# Nanobody variants against a bacterial HPt domain-containing protein

The target, a bacterial HPt domain-containing protein: MAIYYSLENLREIAEGDEDFLKELANAFLEEIPIDLGSITEAIHNDNRELAYQFAHKMKPNIEMFGIDGLKEITIIEEWSKTSKNKATVLPNLENVLVTLNHVFDELREDFQL

The starting nanobody, numbered sequentially along its chain: EVQLVESGGGVVQPGGSLRLSCAASGFTLSDYMMAWYRQAAGIERELIASISSGGTIFYVDSVKGRFTISRDNSENTMYLQMNSLRAEDTGLYYCARPRGGWTPGMYWGQGTLVTVSS

The predicted pose of the binder on its target:
Amino acid sequence: MAIYYSLENLREIAEGDEDFLKELANAFLEEIPIDLGSITEAIHNDNRELAYQFAHKMKPNIEMFGIDGLKEITIIEEWSKTSKNKATVLPNLENVLVTLNHVFDELREDFQL
Amino acid sequence: EVQLVESGGGVVQPGGSLRLSCAASGFTLSDYMMAWYRQAAGIERELIASISSGGTIFYVDSVKGRFTISRDNSENTMYLQMNSLRAEDTGLYYCARPRGGWTPGMYWGQGTLVTVSS
């Protein structure tokens, strides 16, 4: 049972193709943990261009998987275009980190990956 | 407007090669998971290969070692290099992209026909 992502939404997107559904989950698990580490490092180092690039890159997957984190990642993306202190988005980053780690656990269990 | 246009299909003999192209417009191809499907007469479309936004590649066993999926982000185009073609590879080949968000389904191209016959 998926709490942090929508398995039903993924099935509808894949049009019932269970092989494609598994490949969506596999690609997510291969790539999103790396992107999450990269955006964390970018924010820590005040690298606005990289923070923007990784936030923007992650959004299609957050939307497609029905993950409750689109607002948080959008706030980080918008912050990267300002001069505001990185401290203003550290809570948003923490929320994304917590949510995505739950998603990783659920995907690994649901798809035996 | 999202559009996918396949090309490169044709008639080849067994053992031959073809390179299929999927030209994408209305979106940045590298932001999305992209897939190749094929449909033989009388059966449902089947996934044969995919490439994720981050470059993770999958092939079904029946094409592994013979087909190569790739993309050229500067041309916003995905490719399928098909080598050592067999009669069972005959079919209509589609590229596809998930619609994304809460929108069900995939965007599909029109398909390009591959016929492998002696």
């Amino acid at each position: 049972m998926a709490i942090y992502y929508s398995l039903e939404n993924l099935r509808e997107i894949a049009e019932g193709d269970e092989d494609f559904l598994k490949e969506l989950a596999n690609a997510f698990l291969e790539e999103i943990p790396i992107d999450l580490g990269s955006i964390t490092e970018a924010i820590h180092n005040d690298n606005r261009e990289l923070a923007y690039q990784f936030a923007h890159k992650m959004k299609p997957n957050i939307e497609m998987f029905g993950i409750d984190g689109l607002k948080e990642i959008t706030i980080i993306e918008e912050w990267s275009k300002t001069s505001k202190n990185k401290a203003t988005v550290l809570p948003n980053l923490e929320n994304v980190l917590v949510t995505l780690n739950h998603v990783f656990d659920e995907l690994r269990e649901d798809f035996q990956l | 407007e999202v559009q996918l246009v396949e090309s490169g299909g044709g008639v080849v003999q067994p053992g031959g090669s073809l390179r299929l192209s999927c030209a994408a417009s209305g979106f940045t191809l590298s932001d999305y998971m992209m897939a190749w499907y094929r449909q033989a007469a009388g059966i449902e479309r089947e996934l044969i290969a995919s490439i994720s936004s981050g470059g993770t590649i999958f092939y079904v066993d029946s094409v592994k070692g013979r087909f190569t999926i790739s993309r050229d982000n500067s041309e916003n185009t995905m490719y399928l290099q098909m080598n050592s073609l067999r009669a069972e590879d005959t079919g209509l080949y589609y590229c596809a992209r998930p619609r994304g968000g809460w929108t069900p389904g995939m965007y599909w191209g029109q398909g390009t026909l591959v016929t492998v016959s002696s």

All structures and binding outcomes described here were predicted by computation, and none was measured.

## CDR2 and CDR3 at the target's glutamates

The first mutant combined p.Ser52Asp and p.Thr56Ile in the binder's CDR2, where both original residues hydrogen-bonded to target Glu31. With these changes, predicted affinity was far lower than for the parent sequence, meaning the best design so far. No reliable pose emerged. Aspartate may have repelled Glu31, while isoleucine had no hydroxyl to offer it.

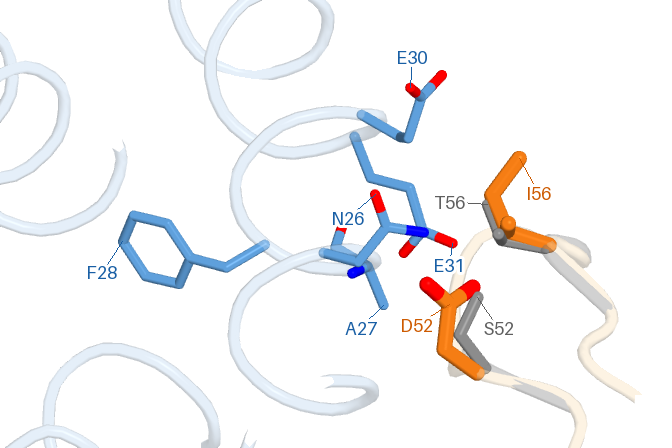
Changes p.Ser52Asp and p.Thr56Ile on the parent's pose near target Ala27 and Glu31, with old side chains gray, new ones orange and target residues blue. Here and below, any dashes link polar atoms that lie close in one sampled model; a bond that most other predictions lack is treated as absent in the text.

In CDR3, p.Gly101Met replaced a glycine that grazed target Asn9, Ile13, Glu63 and Met64, and p.Pro104Arg replaced a proline resting against target Glu12. Swapping them in gave a weaker predicted binder that could not be placed with confidence. Glycine and proline both shape backbones, so the loop may have been distorted.

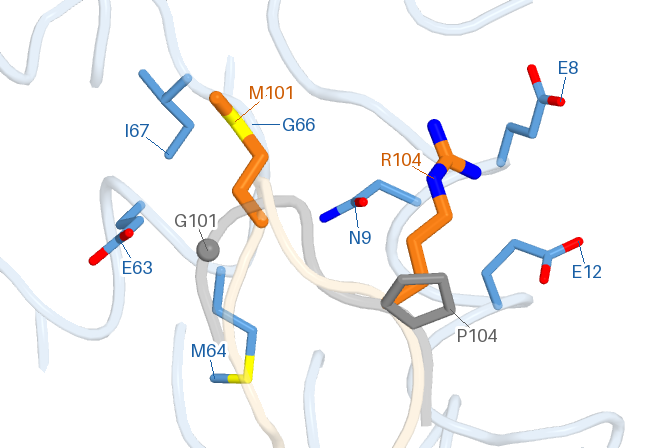
Changes p.Gly101Met and p.Pro104Arg near target Asn9, Glu12 and Glu63.

Next, p.Pro104Leu altered the same proline, and p.Gly105Met its neighbor, whose backbone hydrogen-bonded to that of target Glu12. The pair was predicted to be very unfavorable for binding. The pose was uncertain, but the backbone pairing plausibly depended on the shape of the Pro-Gly segment.

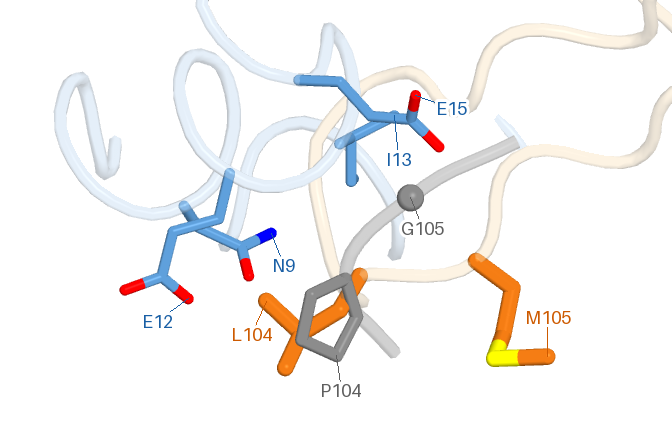
Changes p.Pro104Leu and p.Gly105Met on the parent's pose beside target Glu12 and Ile13.

The change p.Ser52Asp, facing target Glu31, returned with p.Thr103Arg, at a CDR3 position that only brushed target Ile13. Once both were in the sequence, computed affinity was much lower, with no dependable pose. Both aspartate mutants fit the idea of charge repulsion, although neither isolated it.

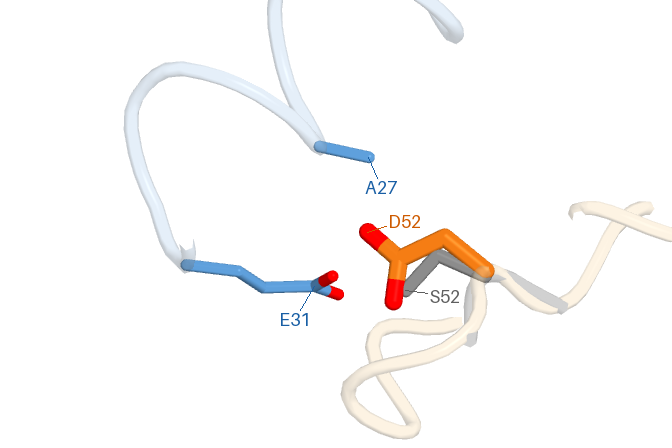
The change p.Ser52Asp on the parent's pose near target Ala27 and Glu31.

A single change, p.Gly54Ser, altered a CDR2 glycine whose backbone hydrogen-bonded to target Glu31. The nanobody ended up a far weaker predicted binder, and its placement was unresolved. Glycine readily adopts backbone angles that strain other residues, and this turn may have needed that freedom.

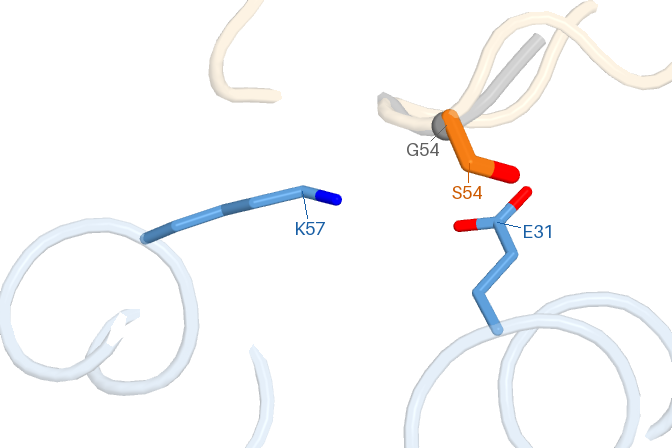
The change p.Gly54Ser on the parent's pose near target Glu31 and Lys57.

## Around target Phe20 and Glu23

In CDR1, p.Met33Ile replaced a methionine lying against target Phe20, Glu23 and Leu24, while p.Ser52His replaced the serine bonded to target Glu31. The combination was unfavorable for modelled binding and yielded no trustworthy contacts. Branched isoleucine may have fitted less well than flexible methionine, though histidine could also have been responsible.

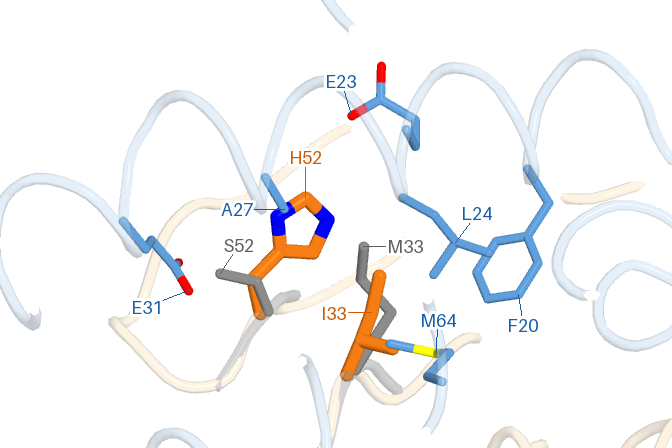
Changes p.Met33Ile and p.Ser52His near target Phe20, Leu24 and Glu31.

The binder's Phe58 leaned on target Glu23, and its Pro98 on target Ile13, Phe20 and Met64. With p.Phe58Asn and p.Pro98Glu in place, predicted affinity was far lower. No clear pose resulted, but pressing a carboxylate into that hydrophobic patch would probably be costly, as might losing the aromatic ring.

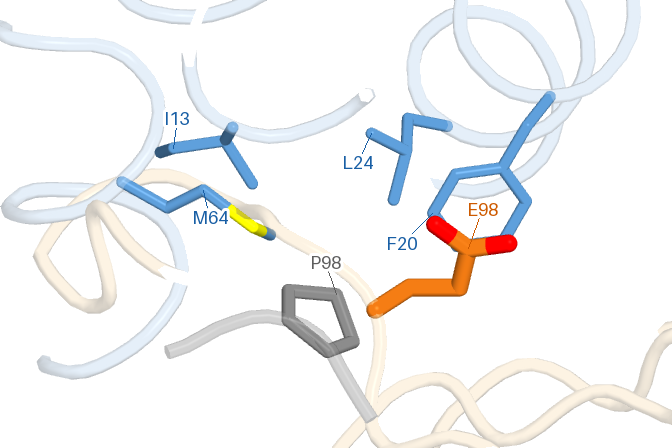
The change p.Pro98Glu on the parent's pose among target Ile13, Phe20, Leu24 and Met64.

The next mutant paired p.Ser52Leu, facing target Glu31, with p.Met106Leu in CDR3. That methionine touched target Glu15 and Phe20, and its backbone hydrogen-bonded to Glu15. Swapping in the leucines produced a much weaker predicted binder. Without a reliable pose, contacts could not explain the loss.

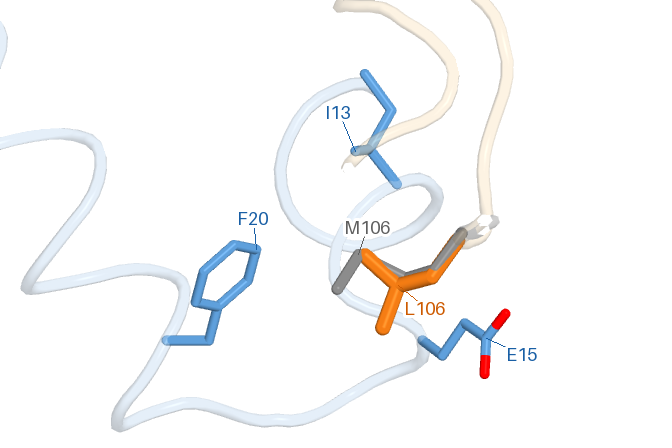
The change p.Met106Leu on the parent's pose near target Ile13, Glu15 and Phe20.

On its own, p.Phe58Tyr added a hydroxyl to the CDR2 ring resting on target Glu23. It was predicted to be favorable for binding and entered the parent sequence. Tyrosine kept the same contact without a new hydrogen bond, leaving the gain unexplained, although a more polar ring may have suited that acidic surface.

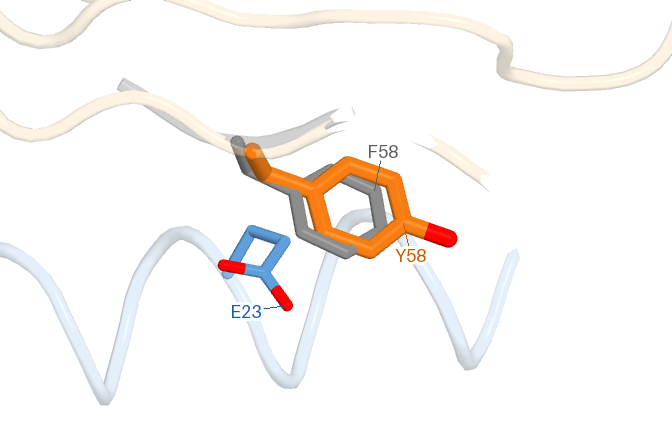
The change p.Phe58Tyr beside target Glu23.

## The CDR3 tip and the CDR2 face

Back in CDR3, p.Gly101Glu replaced the glycine near target Glu63 and Met64, and p.Pro104Leu the proline on target Glu12. Once they were present, expected affinity was far below that of the new parent sequence, and no convincing pose formed. Added negative charge near Glu63 or a reshaped loop could have been the cause.

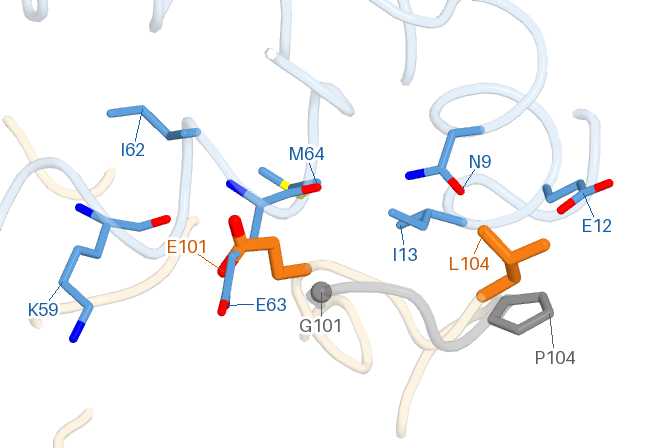
Changes p.Gly101Glu and p.Pro104Leu on the parent's pose near target Glu12, Glu63 and Met64.

In CDR2, p.Ser52Phe and p.Thr56Lys replaced residues that hydrogen-bonded to target Glu31, with the threonine also touching target Ala27. The nanobody ended up a far stronger predicted binder, and both changes were carried forward.

The binder's Phe52 lay against target Leu24, Ala27, Phe28, Glu31, Asn61 and Met64. Its Lys56 formed a salt bridge with target Glu23 and touched target Ala27 and Glu30, while its Ser53 gained a hydrogen bond to target Glu31. The ring probably filled a largely hydrophobic hollow between helices, repaying the loss of serine's bond. Leucine and histidine may have been too small or too polar to do likewise, but position 52 was never changed alone.

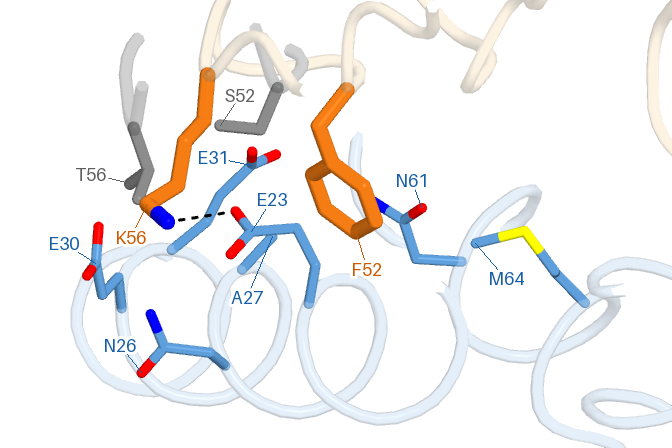
Changes p.Ser52Phe and p.Thr56Lys near target Glu23, Ala27, Glu31 and Met64.

Then p.Lys56Thr exchanged the lysine paired with target Glu23 for the original threonine, and p.Trp102Pro replaced a CDR3 tryptophan that by now lay on target Gly66, Ile67 and Asp68. Together they were favorable for computed binding, and this mutant became the parent sequence.

The binder's Thr56 touched target Ala27 and regained its side-chain and backbone hydrogen bonds to target Glu31, which also bonded to the backbone of binder Gly55. Pro102 made no lasting contact, binder Asp31 lost its bond to target His56, and binder Tyr58 left target Asp19. The richer network around Glu31 may have outweighed these losses, or proline may have steadied CDR3.

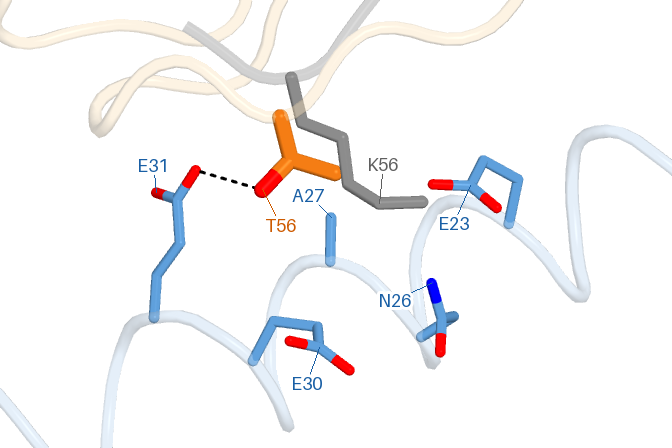
The change p.Lys56Thr near target Glu23, Ala27 and Glu31.

The changes p.Met33Ile and p.Gly54Ser now came together. In the parent sequence, the methionine touched target Ile13, Phe20, Leu24 and Met64, and the glycine's backbone bonded to target Glu31. With both replaced, predicted affinity was much lower.

Serine kept the backbone bond and pressed against Glu31, but isoleucine did not reach Met64. Binder Phe52 lost contact with target Phe28 and Glu31, and binder Arg45 lost its salt bridge to target Glu15. New contacts, from binder Tyr32 to target Met64 and from binder Ala35 and Tyr37 to target Ile13, did not compensate. Since serine had also hurt alone, a strained turn that unseated CDR2 seemed plausible.

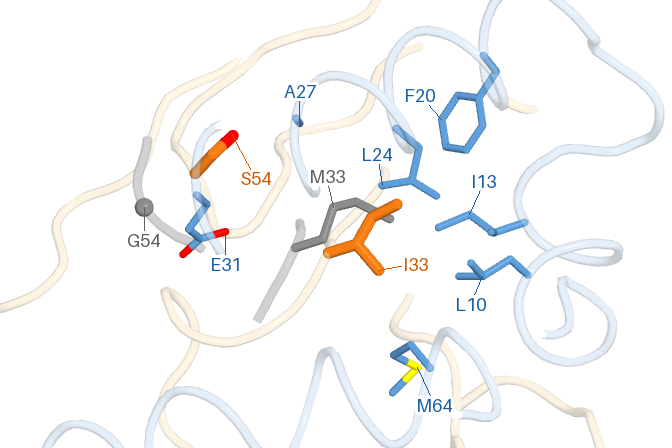
Changes p.Met33Ile and p.Gly54Ser near target Phe20, Leu24, Glu31 and Met64.

The single change p.Thr56Tyr replaced the threonine that touched target Ala27 and bonded to target Glu31. Swapping it in left a far weaker predicted binder. Tyrosine instead lay against target Glu23 and hydrogen-bonded to it, and binder Asp31 regained its bond to target His56. As with lysine, reaching Glu23 appeared to be worth less than holding Glu31.

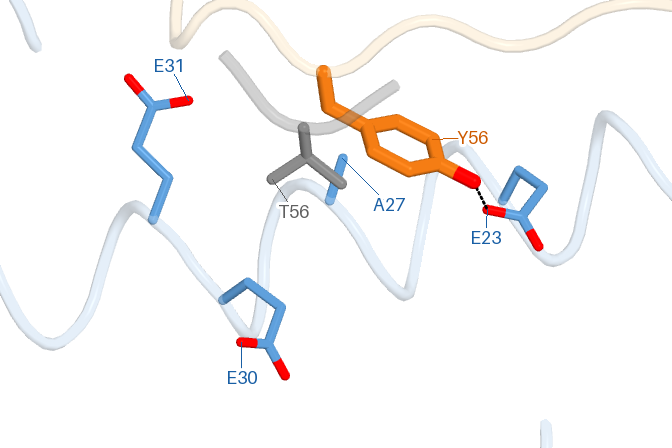
The change p.Thr56Tyr near target Glu23, Ala27, Glu30 and Glu31.

## CDR1 and the neighboring loops

In CDR1, p.Leu29Ile altered a residue with no persistent target contact. It came with p.Met106Leu, whose methionine now rested on target Ile13. The pair was about neutral for predicted binding and was not kept. Ile29 likewise made no stable contact, and Leu106 preserved the packing, suggesting that either hydrophobic side chain could serve at 106 in this pose.

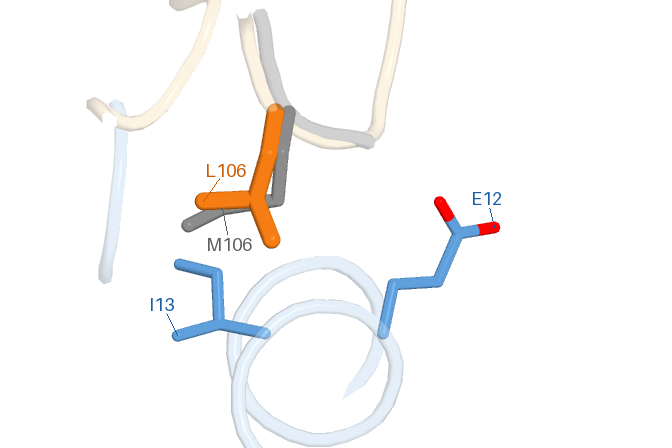
The change p.Met106Leu beside target Glu12 and Ile13.

Next, p.Tyr32Asn replaced a CDR1 ring lying on target Pro60, and p.Gly55Glu a CDR2 glycine whose backbone bonded to target Glu31. Once both were in, modelled affinity was lower. Both contacts survived, so they did not explain the decline. Asparagine may have covered the proline less fully, or glutamate may have repelled Glu31.

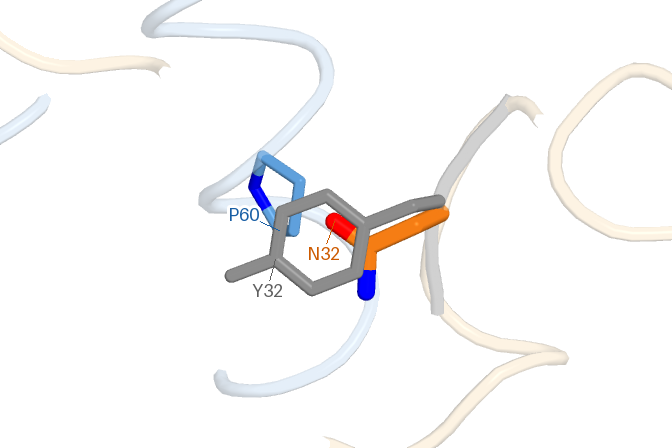
The change p.Tyr32Asn beside target Pro60.

The change p.Asp31Glu lengthened a CDR1 side chain that only skimmed target His56, Lys57 and Pro60. The mutant was predicted to bind much like the parent sequence, which was retained. The new glutamate hydrogen-bonded to His56, but such a bond may gain little when it competes with water and restrains a flexible side chain.

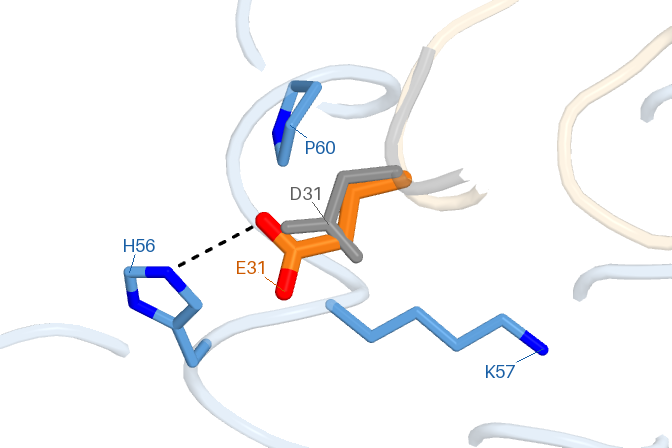
The binder change p.Asp31Glu near target His56, Lys57 and Pro60.

## The whole interface

The best design carried p.Ser52Phe, p.Phe58Tyr and p.Trp102Pro. It had a confidently modelled interface and far better predicted binding than the start.

Its sequence: EVQLVESGGGVVQPGGSLRLSCAASGFTLSDYMMAWYRQAAGIERELIASIFSGGTIYYVDSVKGRFTISRDNSENTMYLQMNSLRAEDTGLYYCARPRGGPTPGMYWGQGTLVTVSS

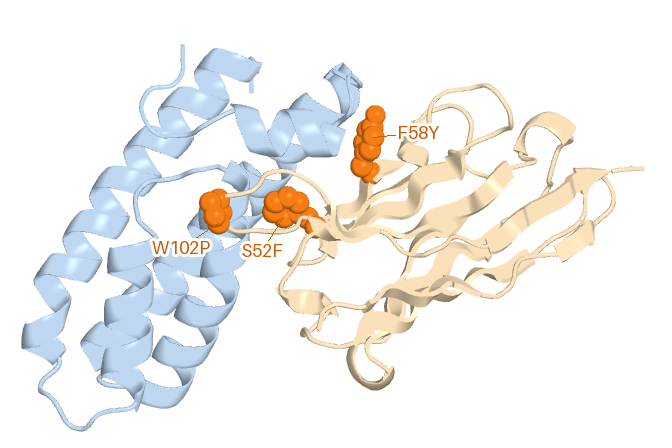
The final complex, with the target pale blue, the binder pale orange and side chains that differ from the start as orange spheres.

The predictions favored a binder that covered the target's hydrophobic patch and surrounded target Glu31 with hydrogen-bond donors. The cover came from a large aromatic ring at binder position 52, reaching target Leu24, Phe28, Met64 and Phe65, together with flexible Met33 and nonpolar Pro98. The donors came from binder Ser53, Gly54, Gly55 and Thr56, with single changes supporting glycine at 54 and threonine at 56. At binder position 58, beside target Phe20 and Glu23, tyrosine was preferred to phenylalanine.

The predictions disfavored serine at binder position 54 and tyrosine at 56. Paired changes also argued, less firmly, against acidic residues at 52, 55, 98 or 101, isoleucine at 33, and replacing the binder's Tyr32, Gly101, Pro104 or Gly105. Conservative changes at 29, 31 and 106 were tolerated in the best design but brought no predicted gain.